The starting design is a nanobody modelled against a STAS domain-containing protein from Chromobacteriaceae, where it sits across a helix, a strand and a long loop.

Target sequence: MGLQLRQDGETTLAALDGELTIFTAEDMQDELLGLLNHERVALDLSGLTELDGCGAQLLCILLAEAARLEKTMAIAAGNPLLDEVGGWMGLAPKAGGGQGEAGDGS

Starting nanobody: QLQLVESGGGLVQPGGSLRLSCEASGFTVSNDLMAWYRQAPGKQRELVAFIIGEGLIVYADSVKGRFTISRDNAKNTVYLQMNSLRPEDTAIYYCAKLELDENNKVKLYWGKGTPVTVSS

This is the structural model for those sequences.
Amino acid sequence: MGLQLRQDGETTLAALDGELTIFTAEDMQDELLGLLNHERVALDLSGLTELDGCGAQLLCILLAEAARLEKTMAIAAGNPLLDEVGGWMGLAPKAGGGQGEAGDGS
Amino acid sequence: QLQLVESGGGLVQPGGSLRLSCEASGFTVSNDLMAWYRQAPGKQRELVAFIIGEGLIVYADSVKGRFTISRDNAKNTVYLQMNSLRPEDTAIYYCAKLELDENNKVKLYWGKGTPVTVSS
Repeated sequence: MGLQLRQDGETTLAALDGELTIFTAEDMQDELLGLLNHERVALDLSGLTELDGCGAQLLCILLAEAARLEKTMAIAAGNPLLDEVGGWMGLAPKAGGGQGEAGDGS
Repeated sequence: QLQLVESGGGLVQPGGSLRLSCEASGFTVSNDLMAWYRQAPGKQRELVAFIIGEGLIVYADSVKGRFTISRDNAKNTVYLQMNSLRPEDTAIYYCAKLELDENNKVKLYWGKGTPVTVSS
């Protein structure tokens, strides 16, 4: 379970791998909320292997706080687990959001 | 065009109850992430509750056990039932929708707000 950060110009690329669940969310909370210290974050959720209600709660809080603080936070890569959490589909990243490359990050 | 219209706020005594309504137009609430936020005088807006899809519900710790978020898909409306109200619940309550814009940037679309005052 981890959060990997990499800078790409002005954007912080944040890849979340493994489980985000009741068993891991407390340990991850400071790292995830720390993303709000960056002005531009691209969040890659494709590496999530498990997501429960507690994990979804933390993600929703992170995204809502970024929006409230007017930070730029985008979901760069989705995950079938997000579809399973119900209305999460409205937050799934759209193809070609100004980044017209064919490299979808396999 | 998206619109969120809150209603149901008012003046209530401590220990009382209120039911807030948020009527949505321009989209259906049944599959969206809908939220209630509140802003007390001199404070930042803070999360009260989220409802996502068919059953993921999130509450702020300060309101757990007292507030209940729900939706009525036939009326395209999200509710906040507020029980055991306390003076510190005094705030303007806002309905909100979390969405991605055309660049996949996360944003909140806000309603106009409905004031709630809890005072003896």

All structures and outcomes here are computed predictions, plausible but untested by experiment. Residues are numbered sequentially along each chain, not by an antibody scheme.

The binder's Leu33 in CDR1, with Phe50 and Ile52 in CDR2, gathers around Cys60 of the target helix. In CDR3, Leu98 and Val106 meet target Leu63, Leu100 lies between strand and loop, and Leu108 rests on the end of the helix. Binder residues 104 and 106 make backbone hydrogen bonds to the strand. This is our first working design, the one against which edits are judged.

Adding N104Y and L108M to the binder should make binding weaker. Before the edits, Asn104 hydrogen-bonds to target Ile75 and Lys94, and Leu108 lies against target Ala67 and Arg68. The variant cannot be placed reliably, so we have no new contacts to read and cannot blame either edit alone.

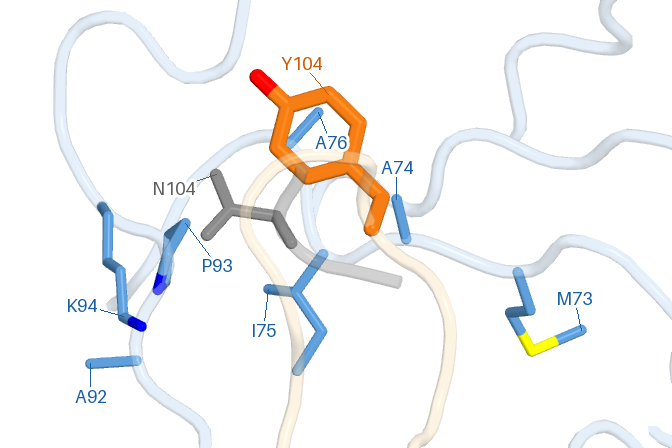
N104Y overlaid on the earlier pose near target Ile75, Pro93 and Lys94, with the old side chain gray, the new one orange and target residues blue. These views use one predicted model apiece and draw its polar contacts as dashes; the description keeps to bonds found in a majority of the models.

Judged against the working design, the N104R variant's predicted hold is neither firmer nor looser. Arginine keeps the backbone bond to target Ile75 and trades contacts with Pro93 and Lys94 for hydrogen bonds to the target backbone at Ile75 and Gly90. One set of polar contacts seems to substitute for another, and Asn104 stays.

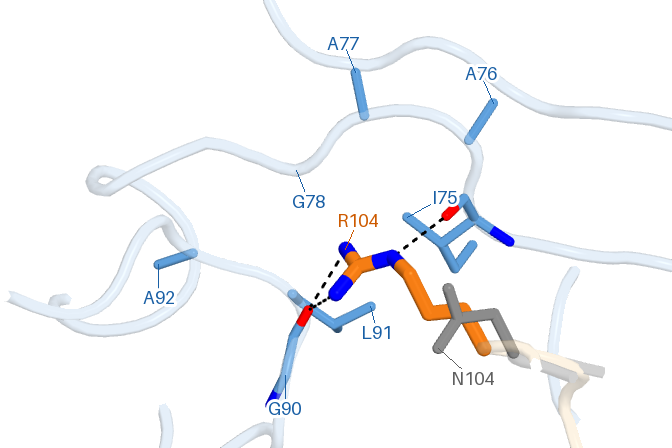
N104R beside target Ile75 and Gly90.

With V106A in place, the binder is predicted to outperform the working design by a wide margin. Alanine, like valine, touches target Leu63 and pairs its backbone with Met73, while binder Phe50 gains a contact with target Ile61. So small a change in contacts hardly explains the gain, though a smaller side chain may let CDR3 seat more comfortably. V106A is carried forward.

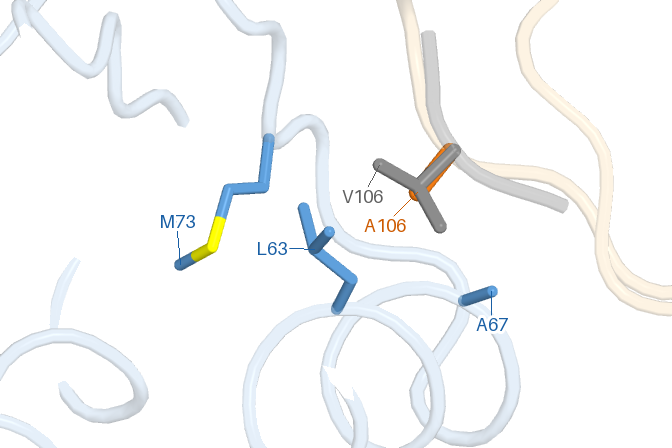
V106A among target Leu63, Ala67 and Met73.

I'd call D101G with L108A a heavy loser for predicted binding. Asp101 only grazes target Lys94, whereas Leu108 covers target Ala67 and Arg68, and the variant has no dependable pose. Alanine removes nonpolar surface and glycine makes a loop more flexible, so either could be responsible.

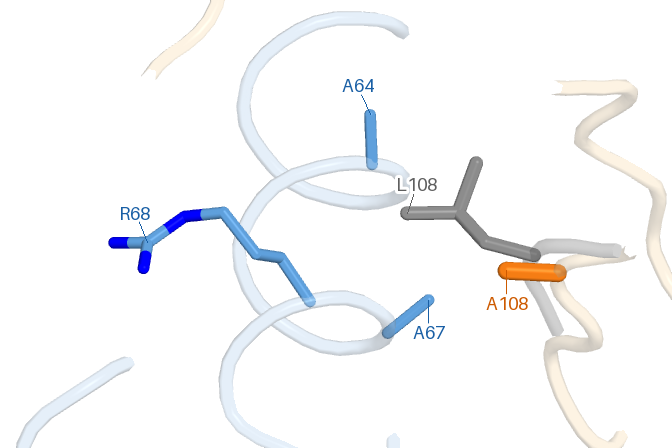
L108A overlaid on the earlier pose, beside target Ala64, Ala67 and Arg68.

Adding D32Y should make binding tighter. In CDR1, aspartate scarcely reaches target Gly90, whereas tyrosine rests against it. Binder Asn31 and Leu100 also gain backbone hydrogen bonds to that glycine, and the backbone of binder Ile57 bonds to target Gln57. The benefit could come from adding the ring or from removing a charge near the loop. D32Y joins the working design.

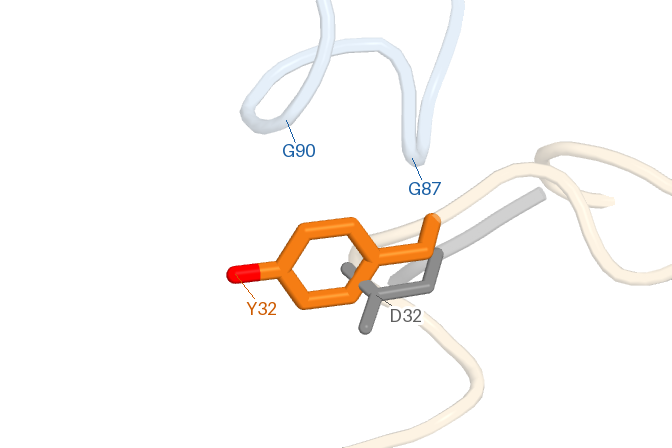
D32Y next to target Gly87 and Gly90.

Set against the working design, the S30Q variant's modelled hold is about the same. Serine and glutamine both merely brush target Gly87, which suggests that this position lies at the fringe of the interface. We keep serine.

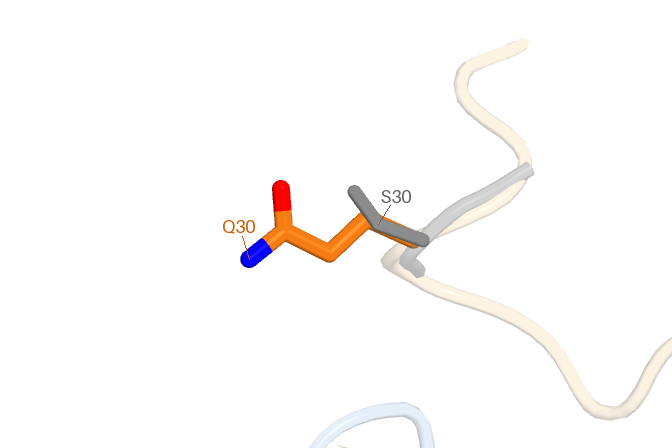
S30Q, with no target residue near enough to be drawn.

With L100V in place, the binder is expected to underperform the working design. Leucine spans target Ile75, Leu91, Ala92 and Pro93. Valine keeps only Leu91 and the backbone bond to Gly90, probably because it is too short to bridge strand and loop.

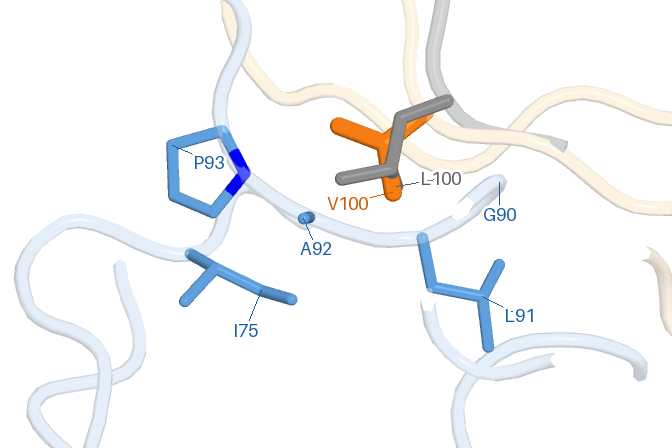
L100V among target Ile75, Leu91, Ala92 and Pro93.

I'd call Y32S neutral for predicted binding. Serine gives up the packing on target Gly90 and makes no lasting contact, while binder Leu100 loses its bond to Gly90 and its contact with target Ile75. Since serine does about as well as tyrosine, the earlier gain probably owes more to removing aspartate than to adding a ring. Tyr32 stays.

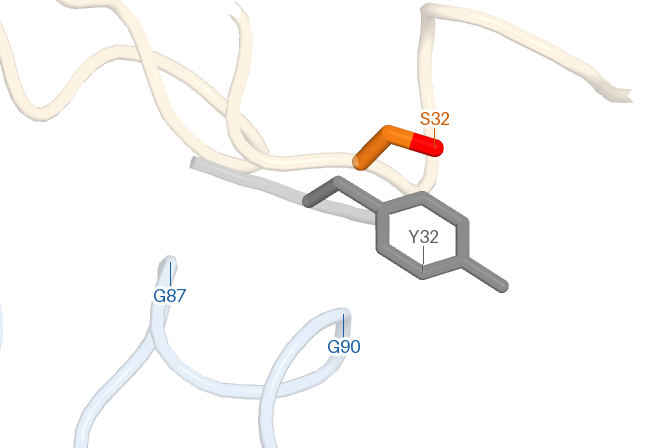
Y32S next to target Gly87 and Gly90.

Introducing L100H should weaken binding. Histidine hydrogen-bonds to the backbone of target Gly90 and touches Lys94, but abandons leucine's nonpolar contacts. Binder Asn31 and Asn104 also lose hydrogen bonds to the target loop. A polar ring appears to suit this greasy patch poorly.

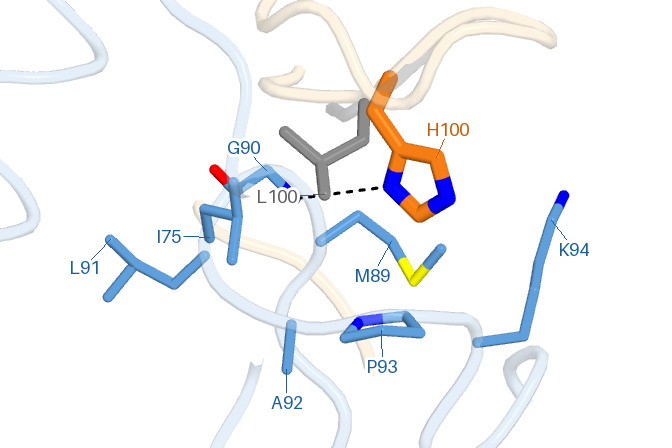
L100H with target Ile75 and the loop from Met89 to Lys94.

Judged against the working design, the N104L variant's computed hold is looser. Leucine keeps the backbone bond to target Ile75 and leans on that residue, but loses Pro93 and the hydrogen bond to Lys94. Binder Leu100 also slips off target Ile75 and Ala92. Arginine is tolerated here, so the missing ingredient may be a side chain that can donate hydrogen bonds.

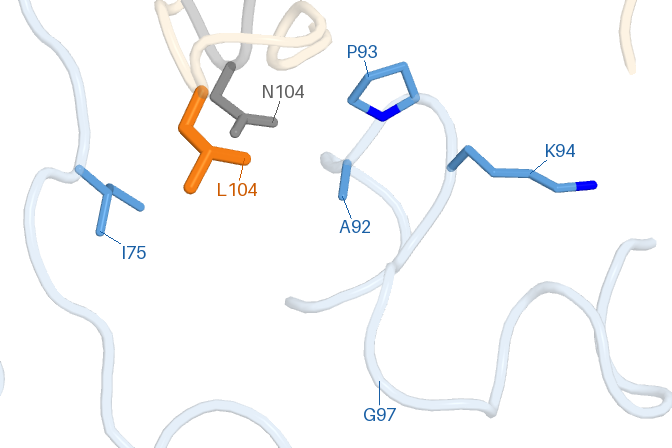
N104L near target Ile75, Pro93 and Lys94.

With I52P and G53Y in CDR2, the binder is predicted to fall far short of the working design. Ile52 contacts target Cys60, Gly87 and Trp88, whereas proline meets Met89 instead, and the new tyrosine lies on target Trp88. The whole pose shifts, and binder Leu56 loses its contacts with the helix. Proline may distort CDR2, but this design does not separate the two edits.

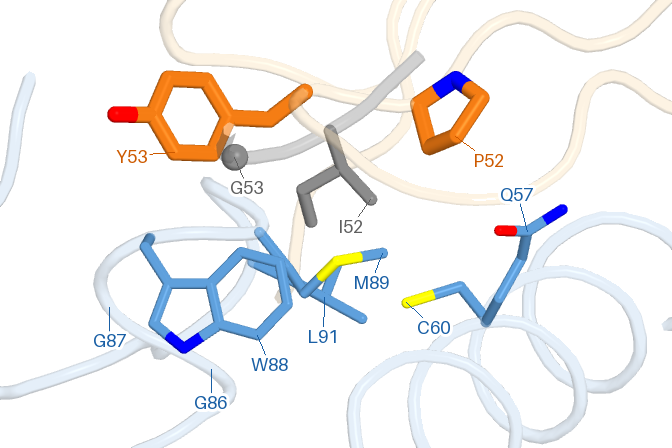
I52P and G53Y with target Cys60, Gly87, Trp88 and Met89.

I'd call N31D neutral for modelled binding. Both residues touch target Met89 and form a backbone hydrogen bond with Gly90. They are similar in shape and that bond needs no side chain, which may be why the added charge is tolerated. Asn31 is retained.

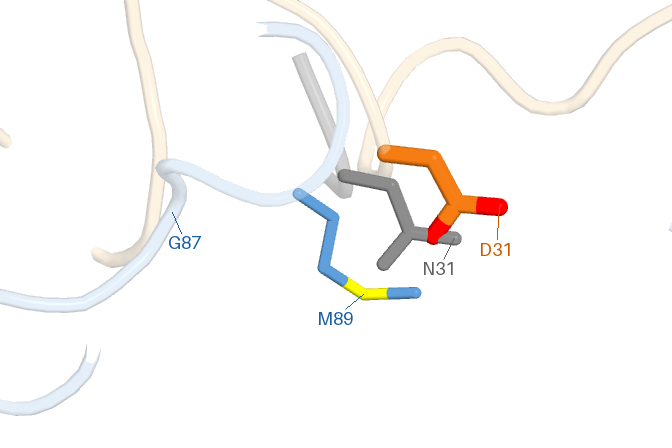
N31D beside target Gly87 and Met89.

Adding L56V should make binding no different. Leucine in this CDR2 position touches target Ala56 and Gln57, and valine keeps only Gln57. The extra reach seems to matter little, and the edit is not carried forward.

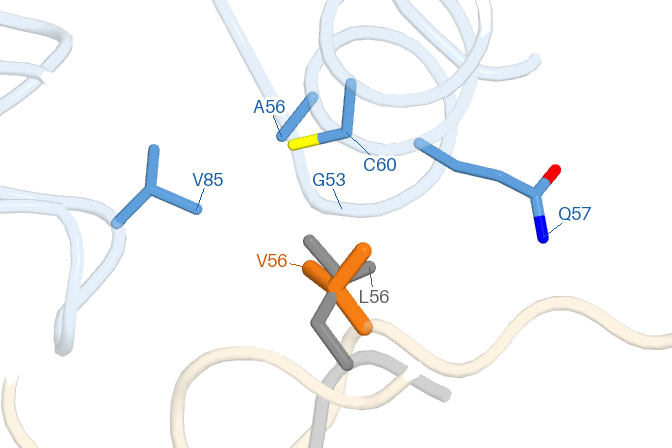
L56V near target Ala56, Gln57 and Val85.

Compared with the working design, the A106R variant's predicted hold is far looser. Alanine sits against target Leu63 with its backbone bonded to Met73, and with arginine no trustworthy pose emerges. As even valine fares much worse than alanine, there is probably no room for a long, charged side chain.

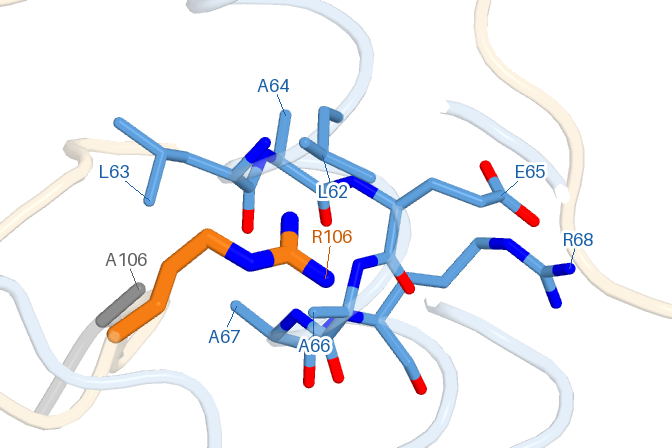
A106R overlaid on the earlier pose, against target residues Leu62 to Arg68.

With Y32T and L98V in place, the binder is expected to underperform the working design badly. Tyr32 touches target Gly90 and Leu98 links target Leu63, Ala64 and Leu91, but the variant's placement is too uncertain to give contacts. Position 32 accepts serine, so suspicion falls on shortening Leu98, although neither edit is tested alone.

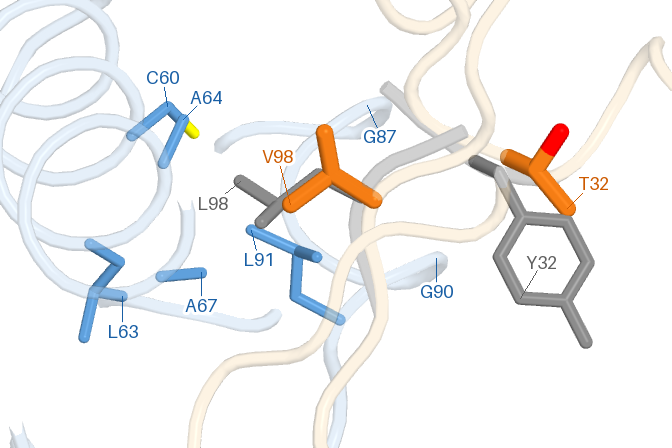
Y32T and L98V with target Leu63, Ala64, Gly90 and Leu91.

I'd call L56V with L100I a loser for predicted binding. Val56 keeps target Ala56 and Gln57 and adds Val85. Ile100 keeps target Gly90 and Leu91 and gains a backbone hydrogen bond to Lys94, but loses Ile75, Ala92 and Pro93. Because L56V alone is neutral, isoleucine is the likelier cause. Like valine, it branches close to the backbone and fills space differently from leucine.

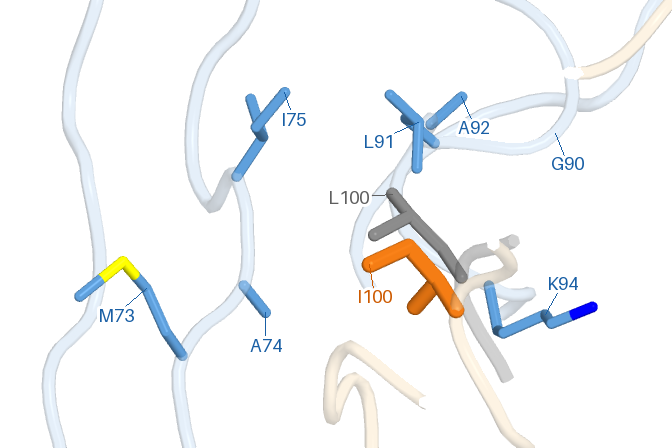
L100I among target Ile75, Gly90, Leu91 and Lys94.

Adding L98N and E102S should make binding much weaker. Glu102 has no persistent contact to lose, while Leu98 lies among target Leu63, Ala64 and Leu91. The variant cannot be positioned with confidence, but a polar amide in that nonpolar site is the more plausible liability.

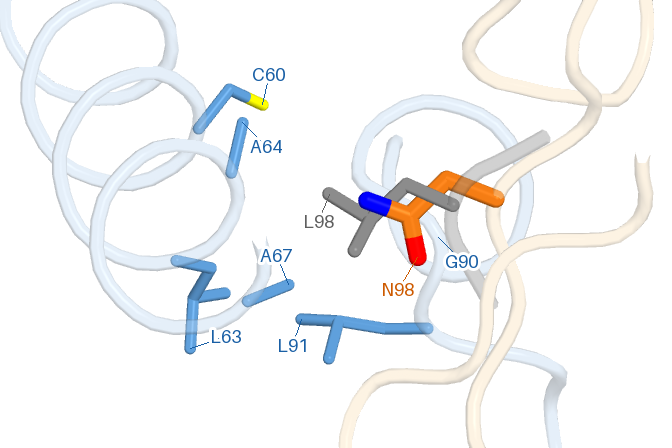
L98N with target Leu63, Ala64 and Leu91.

Judged against the working design, the variant with G53Y and K105V has a much firmer predicted hold. Binder Gly53 only skims target Gly86 and Gly87, whereas tyrosine lies against Val85 and Gly86. Lys105 touches target Thr72, and valine, which favors strand conformations, reaches Ala74 as well. Both edits add packing, so we cannot divide the credit, and both are kept. The result also makes proline the stronger suspect in the earlier pairing of I52P with G53Y.

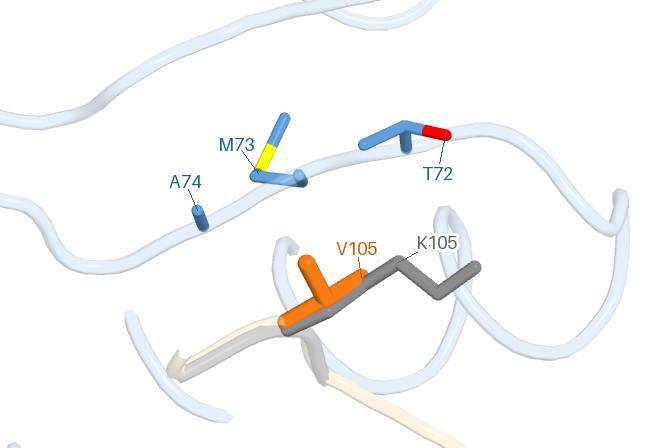
K105V beside target Thr72, Met73 and Ala74.

The best design of the series therefore carries D32Y, G53Y, K105V and V106A. It is predicted to bind far better than the start, and its interface is modelled with confidence.

Final nanobody: QLQLVESGGGLVQPGGSLRLSCEASGFTVSNYLMAWYRQAPGKQRELVAFIIYEGLIVYADSVKGRFTISRDNAKNTVYLQMNSLRPEDTAIYYCAKLELDENNVAKLYWGKGTPVTVSS

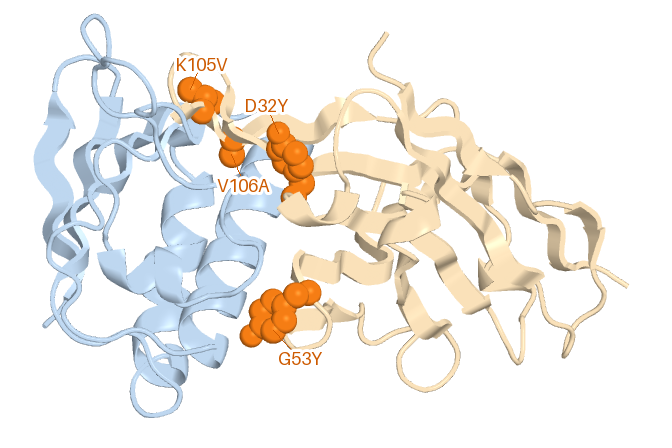
The final complex, with the target pale blue, the binder pale orange and side chains that differ from the start as orange spheres.

What does this target want from a binder? The predictions favor a nonpolar face over its helix, with binder Leu33, Phe50 and Ile52 around target Cys60, Leu98 against target Leu63 and Leu91, and Leu108 over target Ala67 and Arg68. At binder position 100 they prefer leucine to valine, histidine and probably isoleucine. Along the target strand they favor backbone pairing, with a hydrogen-bonding side chain at binder position 104 and a small alanine at 106. Valine at 105 and tyrosine at 53 are favored as a pair, and position 32 does better with uncharged tyrosine or serine than with aspartate.

Binder positions 30, 31 and 56 tolerate the modest edits tried. The predictions argue against bulk at 106 and a purely nonpolar side chain at 104. Less certainly, because the evidence comes from paired edits, they also argue against proline at 52 and against shortening Leu98 or Leu108, or making position 98 polar.